Sequence changes in a minibinder directed at a transposase zinc-finger domain

The binder covered a largely hydrophobic surface of the target, made up of a short N-terminal helix, several strands and neighbouring loops, with polar and acidic side chains along its edge. The target was the transposase IS204/IS1001/IS1096/IS1165 zinc-finger domain-containing protein from Eubacteriales, and the sequence used may represent one domain of it. All structures and binding effects described here were inferred by computation, and none was measured.

Target sequence: MKFIKQLDPNLDYISHEIKDGKCYITVTSNRKEVTCPFCGWPSSRIHSTYNRTFQDLPIQGNKVFIIIRNRKFFCDNSDCNHTTFAERFDFISY

Starting binder, 93 residues: QLESSRRFFRRLLREFRSNGGISEALSRRIASFLASAYSPRSSAKRARQAVGRAELYAFLFSQINPSMAEEYEEFAKELEKILKRIEELEKQQ

The two are predicted to dock like this:
């Protein structure tokens, strides 16, 4: 699925499923290093992983869900007020 | 909602077919981008995301409506031409 890269180059396609009036697309991050959104410091230490589901616009009454295998990172900046942060993607509206 | 999604897909496909591979509206947006193209803010990224979103929707539409598989393939081909043109225009800076 080459079009996933156009949405966000930091995402890789895993799978899709259309079932019971719902469309699912599952993606994962391909980044080794991220930037803390609070202080700008780079991080590569993963705290945890989890699935996060975002709903997109429906198609012919089918709900569209994007499932991201998301990650939280430790912020390595001792001056930052935040110990961890969730990885973010430009494609997703938060 | 069903009808608006269907109209979106059909309109976009009709525009690509009628305009020799890209719509005049999309061509004008690309030209407008190029007029401002030396801005340090990259609107090429937004153009690529818009193409990616269009392909995502067309793909899901074709999965819901398997009889549209050929139309999706044609649509995806035309979107690739637009992506290549965006890349070429970025390099001409």
């Amino acid at each position: 699925m080459k079009f996933i890269k156009q949405l966000d180059p930091n995402l890789d396609y895993i799978s899709h499923e259309i079932k019971d009036g719902k469309c699912y697309i599952t993606v994962t991050s391909n980044r080794k290093e991220v930037t803390c959104p609070f202080c700008g410091w780079p991080s590569s230490r993963i705290h945890s992983t989890y699935n996060r589901t975002f709903q997109d616009l429906p198609i012919q009454g089918n709900k569209v869900f994007i499932i991201i295998r998301n990650r939280k990172f430790f912020c390595d900046n001792s001056d930052c007020n935040h110990t961890t942060f969730a990885e973010r993607f430009d494609f997703i509206s938060y | 909602q069903l009808e608006s999604s269907r109209r979106f897909f059909r309109r976009l496909l009709r525009e690509f077919r009628s305009n020799g591979g890209i719509s005049e509206a999309l061509s004008r947006r690309i030209a407008s981008f190029l007029a401002s193209a030396y801005s340090p803010r990259s609107s090429a990224k937004r153009a690529r995301q818009a193409v990616g979103r269009a392909e995502l929707y067309a793909f899901l539409f074709s999965q819901i409506n398997p009889s549209m598989a050929e139309e999706y393939e044609e649509f995806a081909k035309e979107l690739e031409k637009i992506l290549k043109r965006i890349e070429e225009l970025e390099k001409q800076q």

In the starting model, the binder met the target mainly through its third helix. Each round altered the working design, meaning the best design up to that point, and was judged against it.

Round 1. F61Y, in helix 3, presumably left the binder on par with the working design in binding the target. The phenylalanine had rested against target I59, and the tyrosine kept that contact while also reaching target Q60. Tyrosine is the same ring with an added hydroxyl, which this loop seemed to accommodate without rewarding it. The change was not kept.

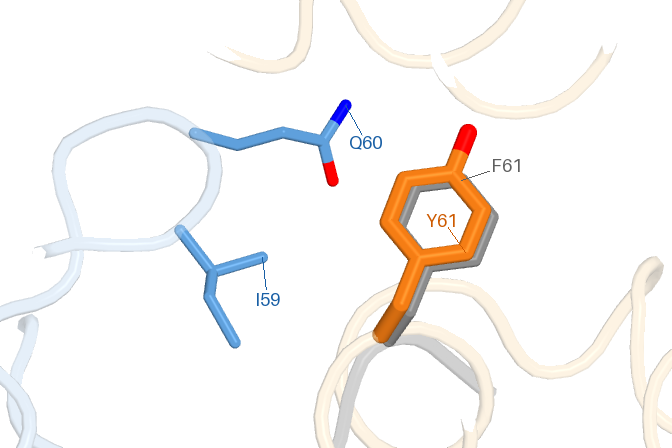
F61Y beside target I59 and Q60, with the old side chain in gray, the new one in orange and the target's residues in blue. These views use one predicted model apiece and draw its polar contacts as dashes; only those that persist from model to model count as bonds in the text.

Round 2. The predicted affinity of the R29N variant was approximately maintained. In this comparison the arginine, in helix 2, had no persistent contact with the target, whereas the asparagine lay against target L57. A small polar amide offers little to a leucine, which may be why the new contact brought no clear gain. R29 was retained.

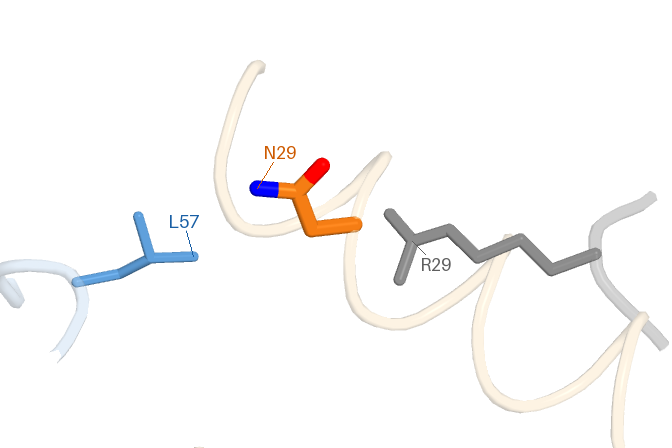
R29N near target L57, with the old binder superposed on the new pose.

Round 3. Modelled binding to the target improved under F33L. Neither side chain at this helix 2 position touched the target consistently, and elsewhere binder Q49 stopped packing against target L7. The contacts therefore did not explain the gain. A smaller, aliphatic residue might have altered how the binder's own helices settled together, but this was conjecture. F33L entered the working design.

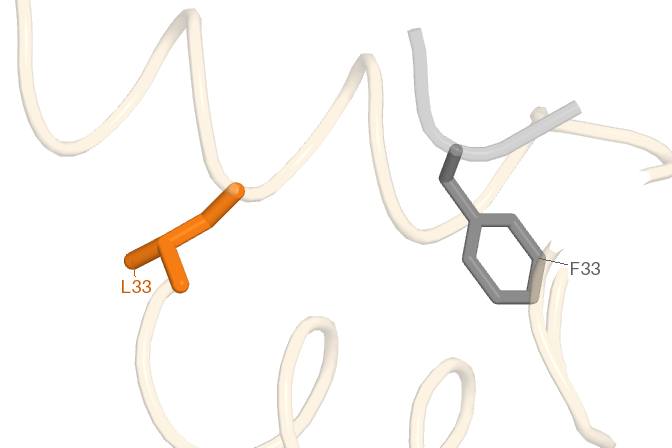
F33L, with the old binder superposed on the new pose and no target residue near enough to be drawn.

Round 4. Put simply, F59I was predicted to make the binder stick to the target far less tightly. The phenylalanine, in helix 3, had lain against target M1, F3 and H16, and with isoleucine no reliable bound arrangement was obtained. A flat aromatic ring suits a site lined by methionine and other rings. Isoleucine is also hydrophobic, but it is shorter and branches next to the backbone, so it probably could not cover the same surface. F59 was retained.

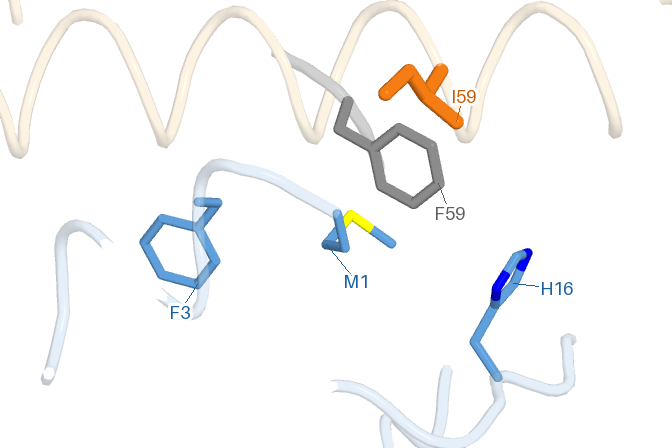
F59I with target M1, F3 and H16.

Round 5. The computed effect of L56M, in helix 3, was favorable for binding. The leucine had packed against target F3 and I25, and the methionine preserved those contacts and extended to target I66. Its longer, unbranched side chain plausibly fitted further into this hydrophobic patch. A salt bridge also appeared between binder E80 and target K2 and may have contributed. L56M was carried forward alongside F33L.

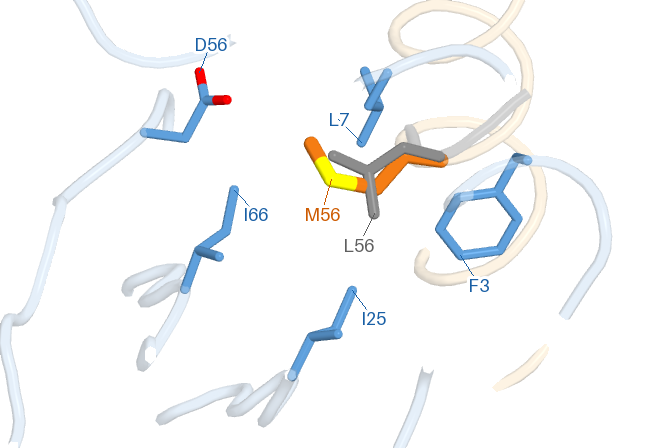
L56M among target F3, L7, I25, D56 and I66.

Round 6. With L26M in place, the binder was expected to bind the target much as before. Leucine and methionine at this helix 2 position both leaned on target L57 and I59. The same substitution had found a new partner at binder position 56, but here it reached nothing further, and either nonpolar side chain seemed adequate. The working design kept L26.

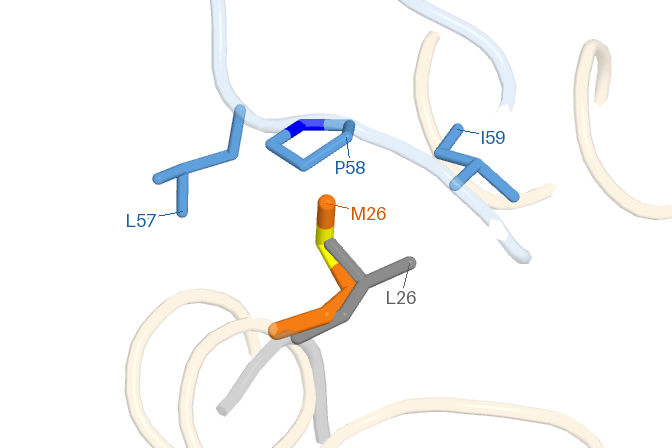
L26M beside target L57, P58 and I59.

Round 7. L83V, in helix 4, presumably made the binder neither superior nor inferior to the working design. Valine touched target Q6, as leucine had. This contact with a polar side chain on the target's N-terminal helix apparently did not depend on the extra length of leucine. The change was set aside.

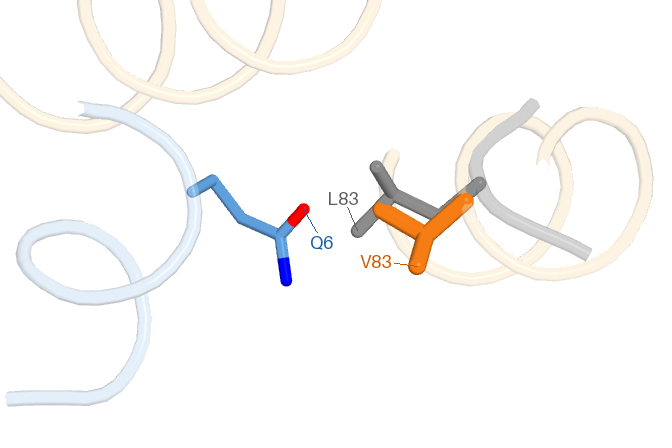
L83V next to target Q6.

Round 8. The computed affinity of the Y57L variant decreased. The tyrosine, in helix 3, had both packed against target D56 and formed a hydrogen bond with it. Leucine maintained the packing but had no polar group with which to make the bond, a likely cause of the decline. A new contact between binder R53 and target L7 did not compensate, and Y57 was retained.

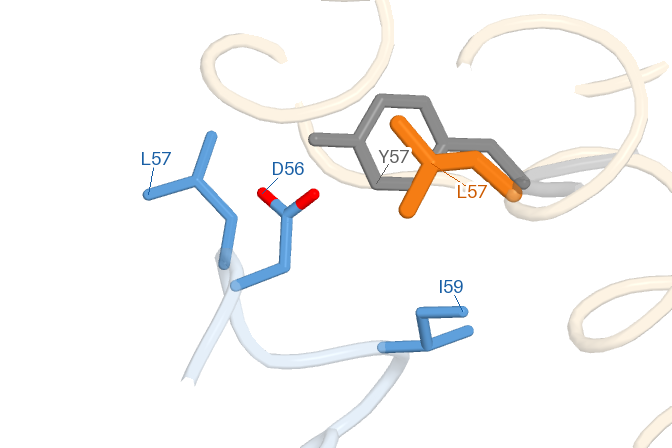
Y57L with target D56, L57 and I59.

Round 9. Predicted binding was impaired under Y57D. The aspartate lost both the hydrogen bond and the packing with target D56 and only grazed target I59. It also placed a negative charge near an acidic residue. Binder Q49 gained a hydrogen bond to the backbone of target L7, R53 met the same leucine, and Q63 settled against target H16, without offsetting the loss. Together with the leucine variant, this suggested that the position needed a long side chain able to donate a hydrogen bond to target D56. The tyrosine stayed.

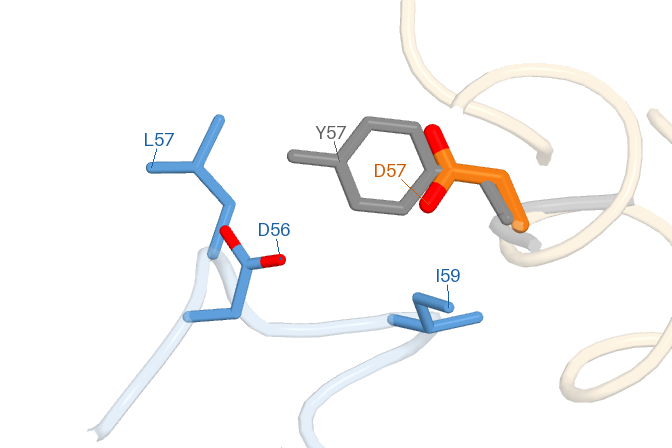
Y57D with target D56, L57 and I59.

Round 10. I64K, at the end of helix 3, was predicted to make the binder hold the target far less tightly. The isoleucine had sat among target I18, C23, I59 and N62. Lysine touched all of these and target Q60 as well, so the interface had lost no partner at this position. The probable cost lay in bringing a charged amine into a mostly nonpolar site with no acidic partner, which showed that touching more residues need not mean fitting better. The change was discarded.

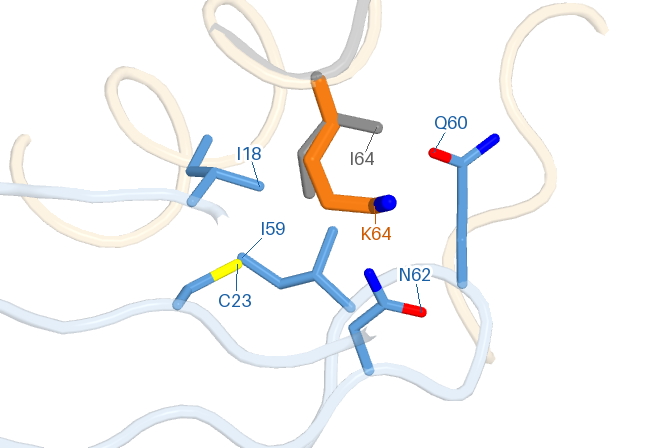
I64K among target I18, C23, I59, Q60 and N62.

Round 11. The modelled effect of N19E and E55G together was unfavorable for binding. Position 19, in helix 1, made no lasting target contact with either residue. In helix 3, E55 had packed against target F3, which the glycine scarcely reached. Binder M56 and F59 also lost contact with that ring, while binder V51 and A76 picked it up and M56 met target M1. Removing the glutamate side chain may have unsettled the packing around target F3, and glycine also tends to destabilize helices, but this round could not separate the two changes. Neither was kept.

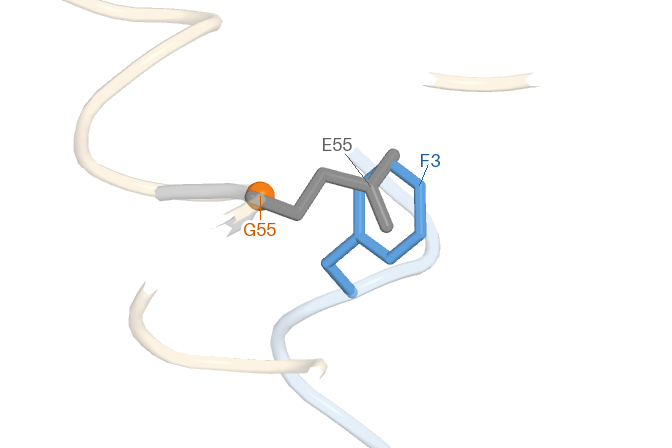
E55G beside target F3.

Round 12. Once R29N and E55G were combined, the binder was predicted to bind the target more loosely. Binder R29 by now touched target L57, and the asparagine did likewise. The glycine again made only glancing contact with target F3, and binder M56 and F59 again lost it. New contacts of binder V51 with target F3, M56 with M1 and Q63 with H16 did not make up the difference. Because R29N alone had been neutral on an earlier design, and the same rearrangement had accompanied both glycine variants, E55G was the likelier cause, although it was never tested alone. Both changes were dropped.

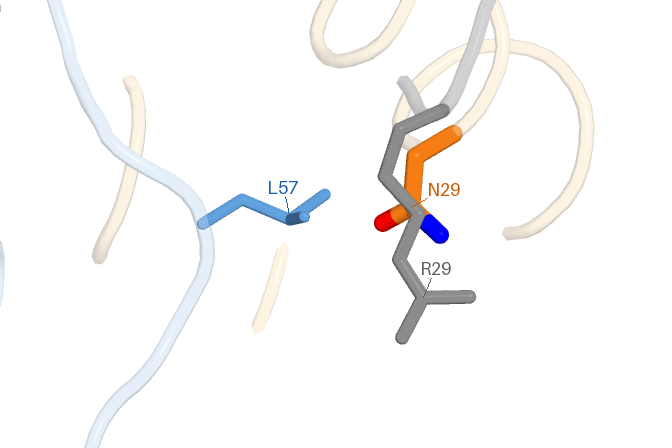
R29N beside target L57.

Round 13. K45N, in helix 3, presumably left binding comparable to that of the working design. The lysine had lain against target D90, with which it had formed a salt bridge in the starting model, whereas the shorter asparagine made no regular target contact. Charge pairs exposed to water often contribute little, which could explain the tolerance. K45 was retained.

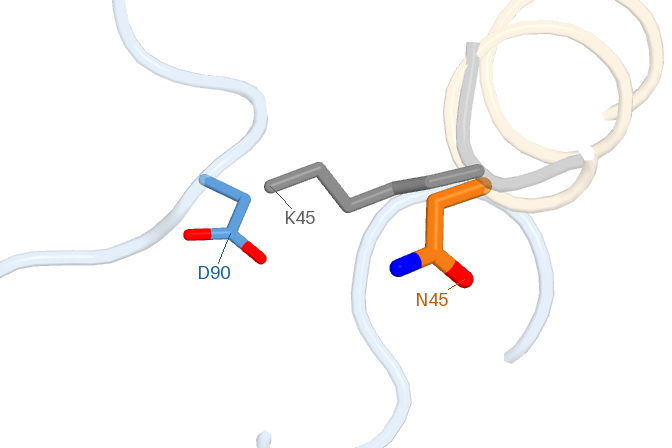
K45N near target D90.

Round 14. The predicted affinity of the variant carrying I22M and A76E increased. Neither original residue had a stable target contact. The methionine, in the loop before helix 2, only brushed target Q60, and the glutamate, in helix 4, only brushed target K2. Larger differences arose nearby, where binder S23 formed backbone and side-chain hydrogen bonds with target Q60 and binder L26 packed against it. Meanwhile, binder G20 gave up its backbone bond to Q60, F61 left target I59, and I64 left target C23. A better seating of the loop around Q60 was one possible explanation, and attraction between the glutamate and target K2 was another. Neither change could be credited alone, and both joined the working design.

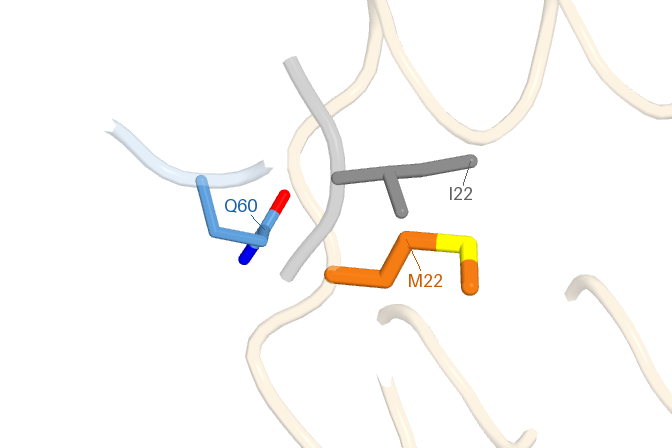
I22M near target Q60.

Round 15. Computed binding was severely impaired under L60R. The leucine, in helix 3, had nestled among target C23, I25, I59 and V64, and the arginine variant yielded no trustworthy model of the complex. A long side chain ending in a strongly hydrated charge was probably incompatible with this hydrophobic pocket, both in size and in polarity. L60 was retained.

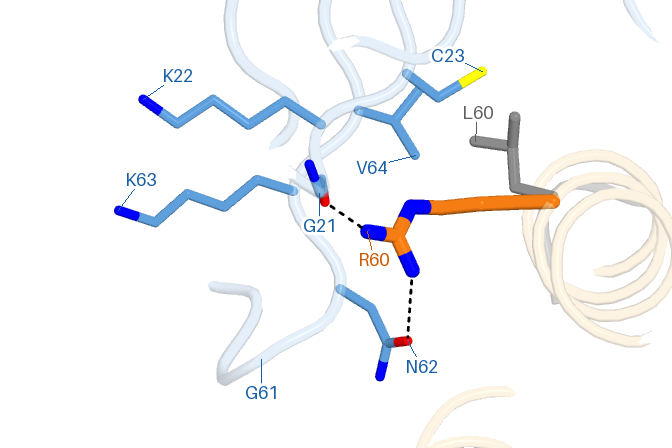
L60R with target G21, K22, C23, G61, N62, K63 and V64.

Round 16. F59N was expected to make the binder stick to the target far more weakly. The ring's contacts with target M1, F3 and H16 could not be traced in the variant, for which no convincing bound structure emerged. Asparagine is small and polar, but the nonpolar isoleucine had also fared very poorly here. The shared deficit therefore appeared to be the loss of a broad aromatic face. The change was not adopted.

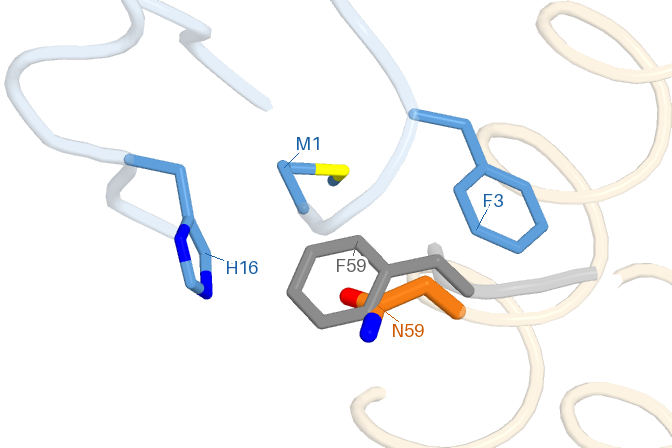
F59N with target M1, F3 and H16.

The best design overall was the one reached in round 14, carrying I22M, F33L, L56M and A76E. Its predicted binding was far better than that of the starting design, and its interface was modelled with confidence.

Final binder: QLESSRRFFRRLLREFRSNGGMSEALSRRIASLLASAYSPRSSAKRARQAVGRAEMYAFLFSQINPSMAEEYEEFEKELEKILKRIEELEKQQ

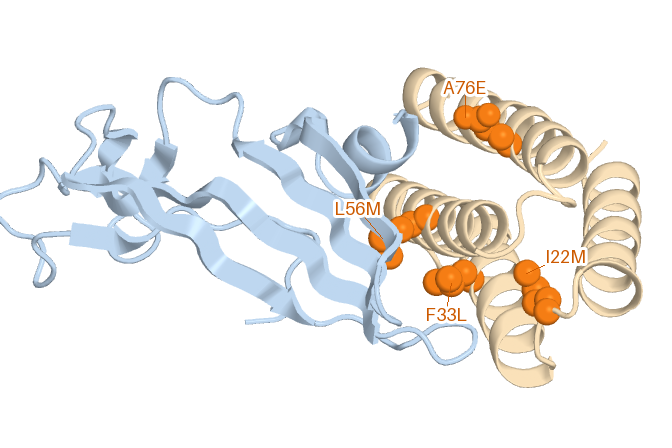
The whole final complex, with the target in pale blue, the binder in pale orange and the side chains that differ from the start as orange spheres.

The predictions favored a binder whose third helix presented closely fitted nonpolar side chains to the target. They called for an aromatic ring at binder position 59 against target M1, F3 and H16, leucine at 60 in the pocket formed by target C23, I25, I59 and V64, and isoleucine at 64 beside target I18 and I59. Methionine was preferred to leucine at 56, against target F3 and I25, and tyrosine was preferred at 57, where it could hydrogen-bond to target D56. The final model also had a salt bridge from binder R53 to target D56 and hydrogen bonds from Q63 to target H16 and from G21 and S23 to target Q60, although these binder residues were never varied.

Binder positions 26, 29, 45, 61 and 83 tolerated the substitutions tried, and the gains involving 22, 33 and 76 came with little or no direct contact. The predictions argued most strongly against positive charge at 60 or 64 and against losing the ring at 59. They also disfavored losing the hydrogen-bond donor at 57 and, less certainly, placing glycine at 55 next to target F3.